A binder for this site on dihydroneopterin aldolase from Streptococcus pyogenes serotype M3 faces a mixed chemical problem. Helices present charged side chains beside hydrophobic ones, while adjoining loops expose backbone groups, so covering the nonpolar surface risks burying polar atoms without partners. Our binder is an antibody Fv. Everything said here about its structures and binding comes from computational prediction, not measurement.

Target sequence: MDKIVLEGCRFYGYHGAFKEEQTLGQIFLVDLELSVDLQAASLSDQLTDTVHYGIVFDSVRQLVEGGKFILIERLAGAICEQLFNEFPPIEAIKVAIKKENPPIAGHYKAVGIELERQR

Starting design: VH: EVQLVESGGGLVKPGGSLRLSCAASGFNFEISIMHWVRQTPEKRLEWVATIGPGGGKTYFPDSVKGRFTISRDNAKNSLYLQMNSLRAEDTAVYYCARRGFSNSSGLGLVIAVWGQGTTVTVSS VL: DIVMTQTPLSLSVTPGQPASISCKSSQRLVTSYGLNRLNWYLQKPGQSPQLLIYYASSRASGVPDRFSGSGSGTDFTLKISRVEAEDVGVYYCMQNLEYPYTFGGGTKVEIK

Folding the sequences together gives this model.
Amino acid sequence: MDKIVLEGCRFYGYHGAFKEEQTLGQIFLVDLELSVDLQAASLSDQLTDTVHYGIVFDSVRQLVEGGKFILIERLAGAICEQLFNEFPPIEAIKVAIKKENPPIAGHYKAVGIELERQR
Amino acid sequence: EVQLVESGGGLVKPGGSLRLSCAASGFNFEISIMHWVRQTPEKRLEWVATIGPGGGKTYFPDSVKGRFTISRDNAKNSLYLQMNSLRAEDTAVYYCARRGFSNSSGLGLVIAVWGQGTTVTVSS
Amino acid sequence: DIVMTQTPLSLSVTPGQPASISCKSSQRLVTSYGLNRLNWYLQKPGQSPQLLIYYASSRASGVPDRFSGSGSGTDFTLKISRVEAEDVGVYYCMQNLEYPYTFGGGTKVEIK
């Protein structure tokens, strides 16, 4: 299946189970793979034949920056649900969400989750 | 079908308080960005508040910031606007509103679905 | 705040004739990917506003093709190619690029 990819999206958000996360916020890293049949767009060179990844980016930004969920799994689920509703051509979504600075003692680059949803 | 039904409007004296409610159905309310928009007697439309999905962030114009609070009860599919320290200029029809979507381009931030409105009158 | 200025304030149109409404913004409404965050609404008598046009030129579902939007940056136009009796009402432009979201003052369209 053809894919549209958004890698390395960075948003400031307030998701998490700890009060510090909910009040101080942190950077969330989001990666997306959208399964979309791209044959029509690859032949027509028309924006109307594809899913506009700039609009996808803004929809995800609103959820991550404007939303507030306890679990990043729930945030990821909300992203998938929102994108399926907004963009009917999307057949499947793979989403990864990572926190760079969670309140977890230790040395790591980031911690997070990856989930996958079919339409 | 998507429905938004506002209630709680009425007559109130300046300095008073009023709480508006909006009952939502026909869509996944918890993940939806919700808005309040008002229409003044002069027929001007003014955005009043936005609340993000889940227990999301809230946004207000300066004209109501500090006086109005927007909240949601996701279990009841209900949106609220608590209006305090009301002024004559807050007199308006208040609409509950939701963003929309389209087949391939997304309506994301676009306010697309409006309720019927509830009237708030602030006068002596 | 982004100021939205509509002209004219009102418009009397003979049925079947075209109509044109201008909306100007105090700041550019274009995103980094080239879409303008400018929307048009119609409020028919006794009804709530309804979305007609989003992203300056995309018609909302169910909106007849006699409605078209154009423009970019700060200057936008809504055109009705042939005005019908059901098109009577107040038209508003609206920007959703940045908070606070702001509306134009409205243009009342009437039939002569």

The prefixes H: and L: mark the binder's heavy and light chains, each numbered sequentially, and unprefixed residues belong to the target. Each mutant is compared with its parent, the best design so far.

## Mutant 1

Combining H:Gly54Ile, H:Gly100Met and L:Leu35Met is predicted to be very harmful. In the parent, H:Gly54 grazes Lys68 and Phe69, H:Gly100 grazes Glu86, and L:Leu35 rests against Ile55. The mutant has no reliable pose, so contacts cannot explain the loss. We keep the starting design.

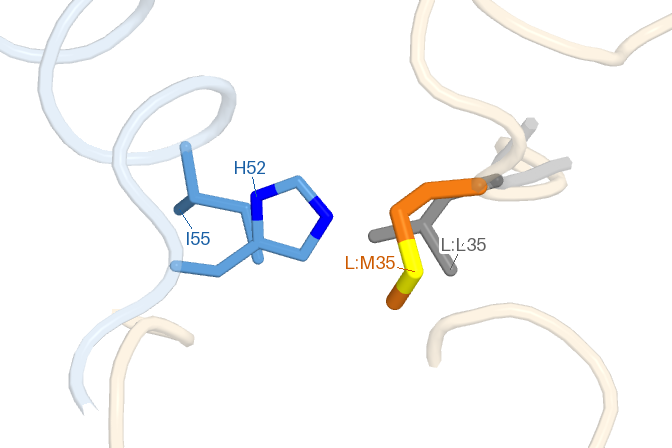
L:Leu35Met is shown with His52 and Ile55, with the old side chain gray, the new one orange and target residues blue. Dashes in these pictures mark polar contacts in a single prediction; the description keeps to bonds found in a majority of the models.

## Mutant 2

With H:Gly54Trp, H:Phe101Asn and H:Leu109Tyr, predicted binding is much weaker. The parent sets H:Phe101 against Asn85 and H:Leu109 against Gln62, but the mutant cannot be placed with confidence. Both mutants so far enlarge H:Gly54, which may mean that this loop needs glycine's flexibility. The parent stays.

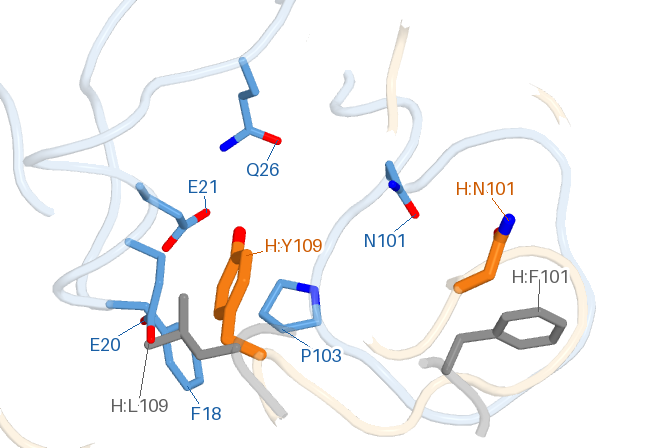
H:Leu109Tyr and H:Phe101Asn appear with target Phe18, Glu20, Glu21 and Gln26, the parent overlaid on the new pose.

## Mutant 3

H:Lys57Asn, H:Arg99Tyr and H:Leu109Thr together improve predicted binding. H:Asn57 keeps lysine's contact with Tyr14 and its backbone hydrogen bond to Gly66, and adds a bond to the backbone of Glu65. H:Tyr99 gives up arginine's salt bridge to Glu86 but still bonds to Gln82. H:Thr109 remains against Gln62 and gains a hydrogen bond to Asp58.

Elsewhere, L:Tyr55 also bonds to Asp58, and L:Tyr33 exchanges contact with His52 for Phe57. The added polar pairing plausibly outweighs the lost salt bridge. This mutant becomes the parent.

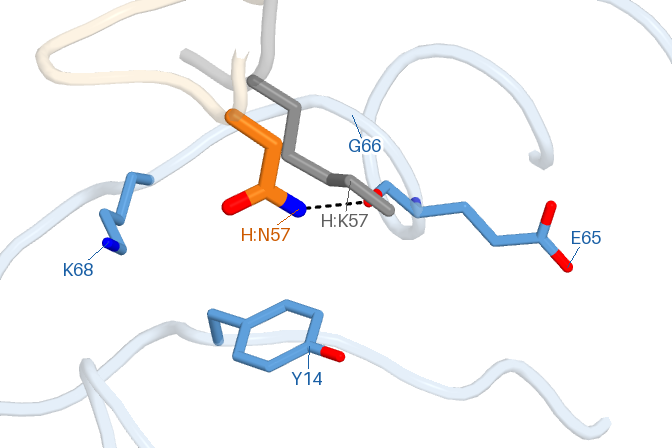
H:Lys57Asn is shown with Tyr14, Glu65, Gly66 and Lys68.

## Mutant 4

The pair H:Phe101Asn and L:Tyr33Phe is predicted to be helpful. At H:101, neither the old residue nor the new now holds a steady contact. At L:33, removing the hydroxyl ends a hydrogen bond to Asp58, and the ring, formerly against Phe57 and Asp58, lies on Tyr53, Gly54 and Phe57.

A nonpolar ring may suit this aromatic patch, though neither change is tested alone. L:Leu35 also reaches His52, and the H:Leu107 backbone bonds to Glu86. Both changes carry forward.

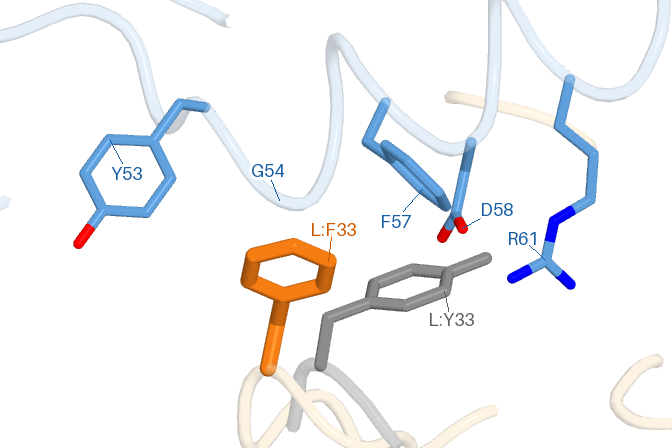
L:Tyr33Phe is shown with Tyr53, Gly54, Phe57 and Asp58.

## Mutant 5

After H:Ile31Leu, H:Asn57Lys and L:Phe33Tyr, predicted binding is sharply reduced. H:Leu31 still covers Ala78 and Glu81, trading Gln82 for Phe69, while H:Asn28 loses its hold on Glu81. H:Lys57 lacks the bond to Glu65, and L:Tyr33 regains Asp58 but leaves Tyr53 and Phe57. These reversals fit our earlier reading, although the leucine may share responsibility. Nothing is kept.

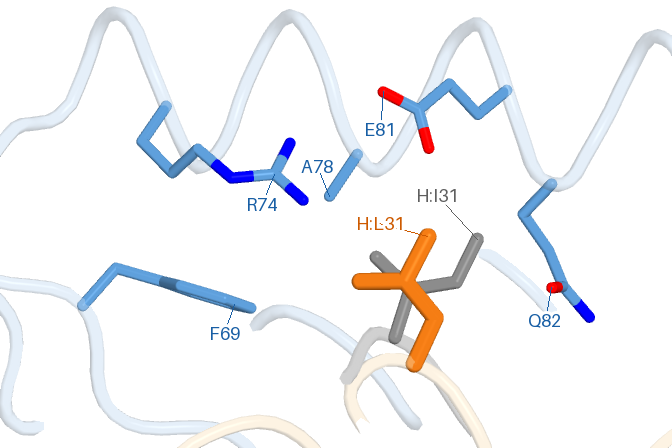
H:Ile31Leu is shown with Phe69, Ala78, Glu81 and Gln82.

## Mutant 6

H:Pro53Leu, H:Ser102Thr and H:Ser104Tyr give far weaker predicted binding. The proline nestles against Leu63, Gly67 and Phe69, whereas leucine misses Gly67. Position H:102 stays peripheral. H:Tyr104 loses serine's hydrogen bond to the Glu86 backbone, and H:Leu107 and H:Gly108 also lose their bonds to Glu86. Either loop may fit less well, and the parent is retained.

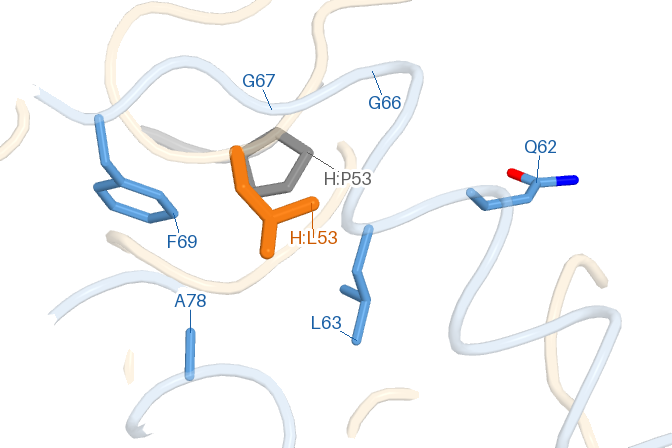
H:Pro53Leu is shown with Leu63, Gly67 and Phe69.

## Mutant 7

The set H:Glu30Thr, H:Gly56Gln and H:Tyr59Asn is predicted to be very harmful. In the parent, H:Glu30 lies against Phe69 and forms a salt bridge with Arg74, while the other two skim the stretch from Glu65 to Lys68. Neutral threonine cannot supply that charge pairing, but without a dependable pose the cause remains uncertain. We keep the parent.

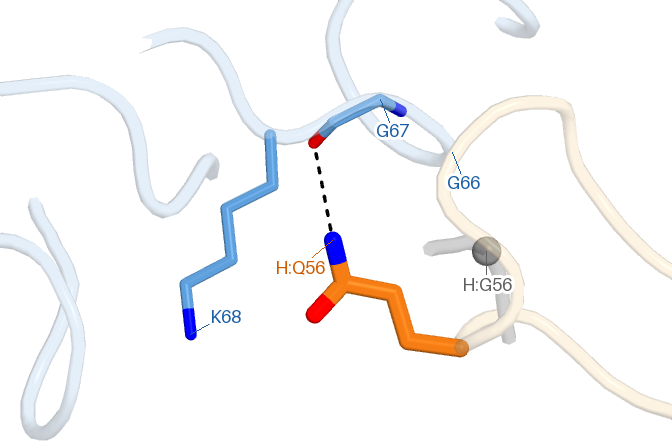
H:Gly56Gln appears with Gly66, Gly67 and Lys68, the parent overlaid on the new pose.

## Mutant 8

With H:Pro53Gln and H:Thr109Arg, predicted binding is greatly reduced. Glutamine gains a hydrogen bond to Gln82 but loses Gly67. Where threonine meets Gln62, the long arginine instead reaches Glu86, Phe87 and Pro88. The binder shifts, separating H:Ile33 from Gln62 and breaking the bond between H:Tyr99 and Gln82. The new contacts apparently fail to repay this rearrangement, and both changes are dropped.

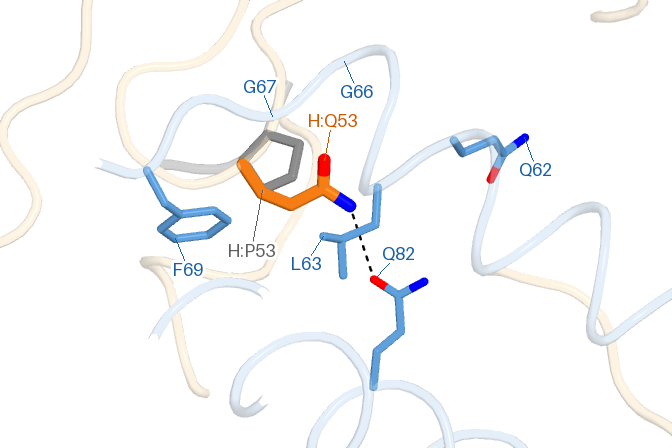
H:Pro53Gln is shown with Leu63, Gly67, Phe69 and Gln82.

## Mutant 9

Pairing H:Gly56Gln with H:Ser104Trp makes predicted binding much weaker. The parent's H:Ser104 bonds to the Glu86 backbone, and H:Gly56 only brushes the target. Larger side chains might distort these loops, but there is no trustworthy pose in which to check. The parent stands.

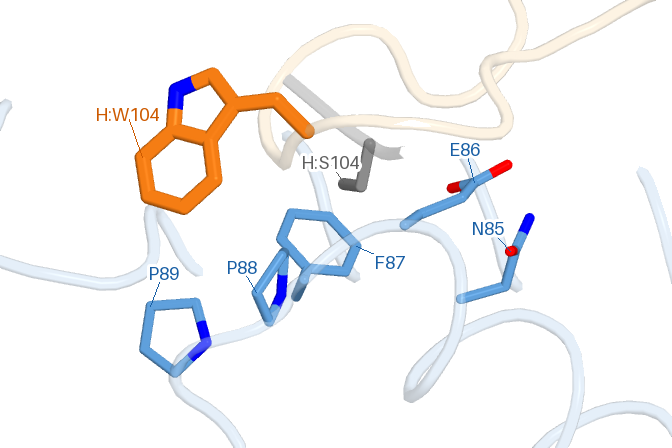
H:Ser104Trp is shown with Asn85, Glu86, Phe87 and Pro88.

## Mutant 10

H:Asn28Thr with H:Ile33Phe makes predicted binding stronger. Threonine preserves asparagine's packing and hydrogen bond with Glu81. H:Ile33 meets only Gln62, whereas phenylalanine spreads across Gln62, Leu63 and Gly66. Broader coverage of the helix is a possible reason for the gain, though threonine may contribute too. This is the new parent.

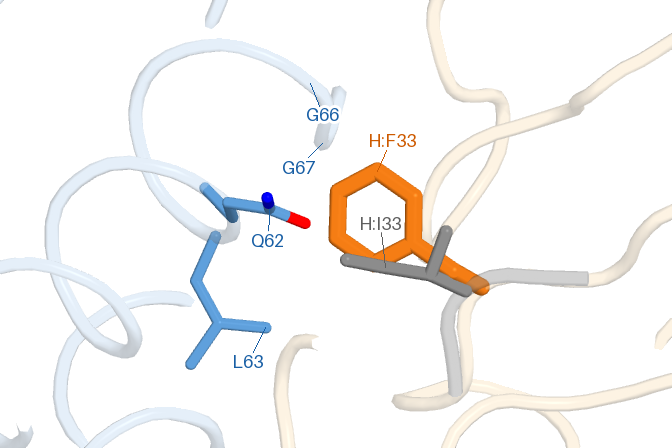
H:Ile33Phe is shown with Gln62, Leu63, Gly66 and Gly67.

## Mutant 11

Together, H:Glu30Asp, H:Ser105Pro and H:Leu107Ser are predicted to be slightly helpful. The shorter aspartate keeps the Arg74 salt bridge but loses Phe69. H:Pro105 rests on Pro88, replacing serine's contact with Phe87 and backbone bond to Glu86. Position H:107 hardly engages Glu86 either way. These exchanges do not clearly explain the small gain. All three changes carry forward.

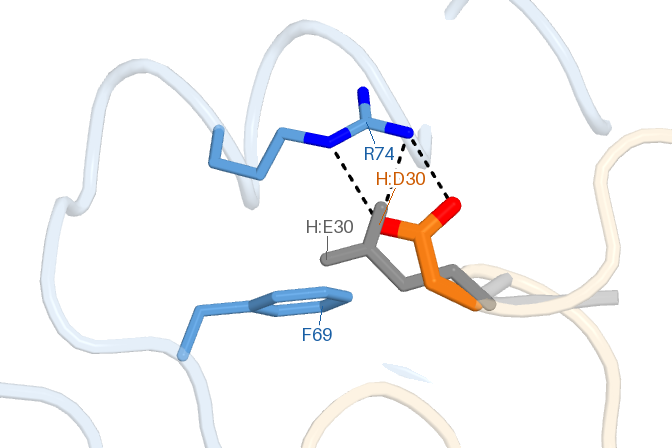
H:Glu30Asp is shown with Phe69 and Arg74.

## Mutant 12

H:Gly54Phe, H:Asn57Lys and H:Gly106Ala reduce predicted binding. Phenylalanine adds packing against Phe69 and Arg74, and alanine against Ile55 and Phe87. However, lysine again lacks the Glu65 bond, H:Asp30 loses its salt bridge, and H:Pro53 and H:Gly55 lose their backbone bonds to Lys68. Extra packing seems a poor trade for this polar network, so the parent remains.

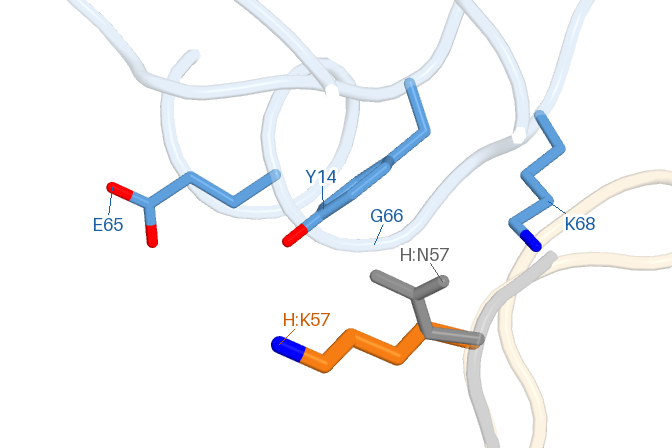
H:Asn57Lys is shown with Tyr14, Glu65, Gly66 and Lys68.

## Mutant 13

For H:Ile31Val, H:Pro53Tyr and H:Ser102His, predicted binding is far weaker. In the parent, H:Ile31 covers Ala78 and Glu81, H:Pro53 fits against Leu63, Gly67 and Phe69, and H:Ser102 grazes Asn85. Tyrosine may not reproduce proline's fit, but no reliable pose emerges to show this. None is kept.

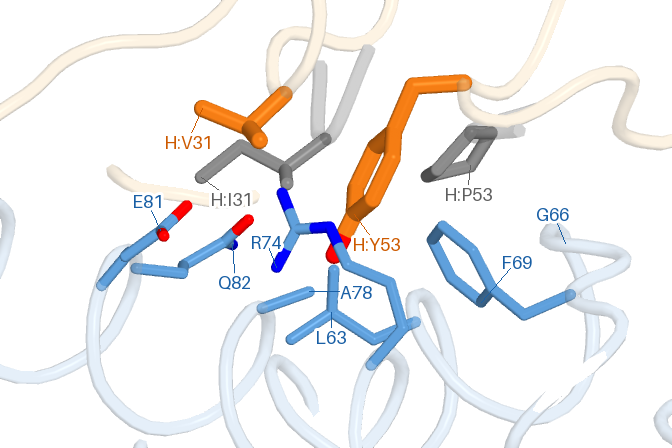
H:Pro53Tyr and H:Ile31Val are shown with Leu63, Phe69, Ala78 and Glu81.

## Mutant 14

With H:Asp30Glu, H:Phe33Pro and H:Gly55Asn, predicted binding is improved. Glutamate recovers Phe69 while holding Arg74, and H:Asn55 keeps the backbone bond to Lys68. H:Pro33 has no lasting contact, giving up the ring's coverage of the helix, and H:Thr109 leaves Ser59. Meanwhile H:Ser102 gains a backbone bond to Asn85 and contact with Pro88.

The ring at H:33 is thus dispensable in this combination, perhaps because the loops settle differently. This mutant becomes the parent.

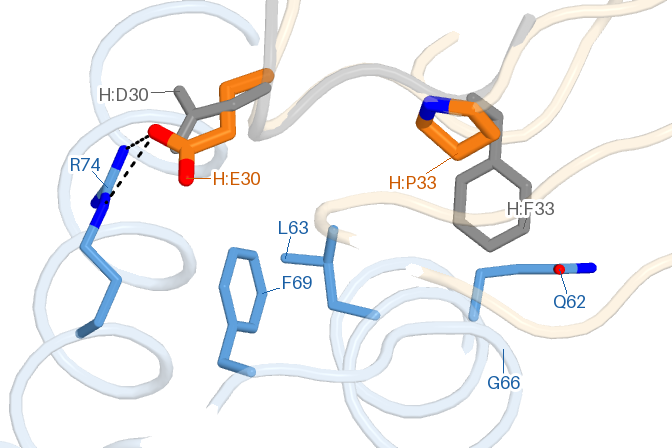
H:Phe33Pro and H:Asp30Glu are shown with Gln62, Leu63, Phe69 and Arg74.

## Mutant 15

The combination of H:Pro53Ala, H:Gly56Gln and L:Arg37Lys is predicted to be very harmful. Alanine retains Phe69 and the Lys68 bond but loses Leu63 and Gly67. H:Gln56 bonds to Lys68, while neighboring H:Asn57 rearranges its hydrogen bonds and H:Ser102 loses its recent gains. L:Lys37 preserves the salt bridge to Asp58 but sits near Arg61, where like charges may repel. Any of these could matter, and the parent stays.

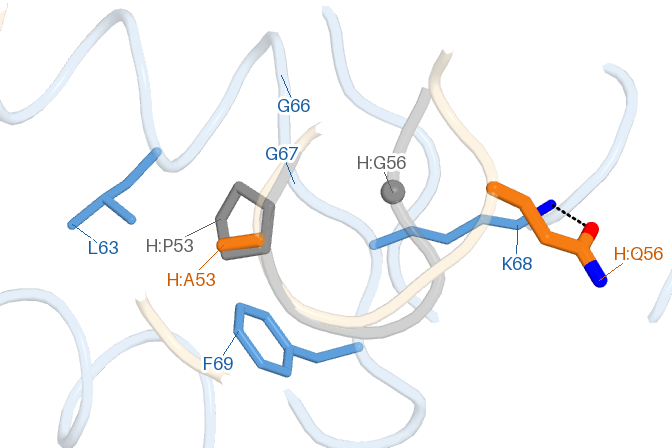
H:Pro53Ala and H:Gly56Gln are shown with Leu63, Gly67, Lys68 and Phe69.

## Mutant 16

H:Glu30Ser, H:Gly54Val and H:Asn55His greatly reduce predicted binding. They remove the charge that pairs with Arg74 and alter the loop that bonds to the Lys68 backbone. This resembles earlier losses, but the pose is too uncertain to establish a cause. The changes are discarded.

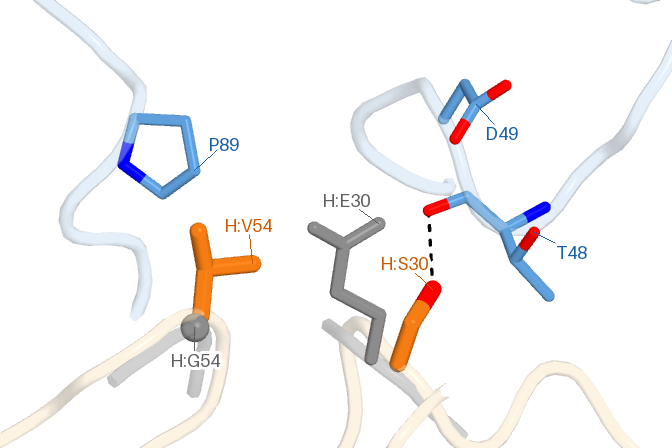
H:Glu30Ser and H:Gly54Val appear with Thr48, Asp49 and Pro89, the parent overlaid on the new pose.

## The resulting design

Mutant 14 is the best overall, with a confidently modelled interface and much stronger predicted binding than the start. It carries H:Asn28Thr, H:Ile33Pro, H:Gly55Asn, H:Lys57Asn, H:Arg99Tyr, H:Phe101Asn, H:Ser105Pro, H:Leu107Ser, H:Leu109Thr and L:Tyr33Phe.

Final design: VH: EVQLVESGGGLVKPGGSLRLSCAASGFTFEISPMHWVRQTPEKRLEWVATIGPGNGNTYFPDSVKGRFTISRDNAKNSLYLQMNSLRAEDTAVYYCARYGNSNSPGSGTVIAVWGQGTTVTVSS VL: DIVMTQTPLSLSVTPGQPASISCKSSQRLVTSFGLNRLNWYLQKPGQSPQLLIYYASSRASGVPDRFSGSGSGTDFTLKISRVEAEDVGVYYCMQNLEYPYTFGGGTKVEIK

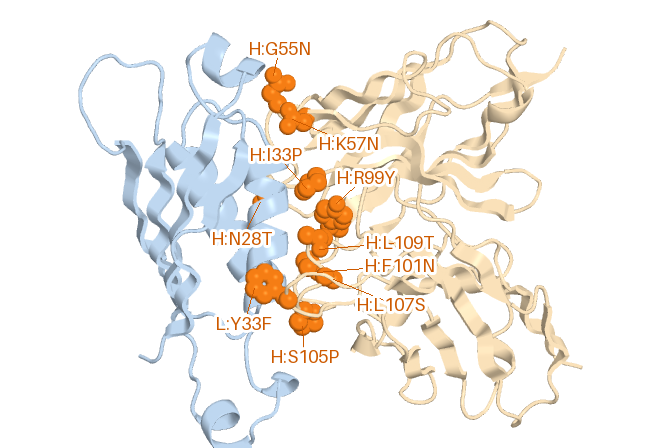
The whole final complex shows the target in pale blue and the binder in pale orange, with side chains that differ from the start as orange spheres.

## What this target wants

Because the changes come in groups, preferences at single positions are inferences. In CDR-H1, the predictions favor an acidic residue at H:30 for Arg74, a small hydrogen-bonding side chain at H:28 for Glu81, and isoleucine at H:31 over Ala78.

In CDR-H2, they favor close backbone pairing with the stretch from Glu65 to Lys68. That means proline at H:53, which also covers Leu63, Gly67 and Phe69, glycines at H:54 and H:56, and asparagine at H:57. CDR-H3 does best with compact residues: H:Ser102, H:Gly106 and H:Gly108 offer backbone bonds to Asn85 and Glu86, H:Pro105 meets Pro88, and H:Thr109 meets Gln62.

On the light chain, the favored design sets phenylalanine at L:33 against Tyr53 and Phe57, L:Leu35 and L:Tyr55 against Ile55, and L:Arg37 opposite Asp58.

The predictions argue against replacing H:Pro53, enlarging H:Gly54 or H:Gly56, neutralizing H:30, restoring lysine at H:57, or placing very large side chains at H:104 or H:109. They favor added packing only where the backbone pairing around Lys68 and the salt bridge to Arg74 survive.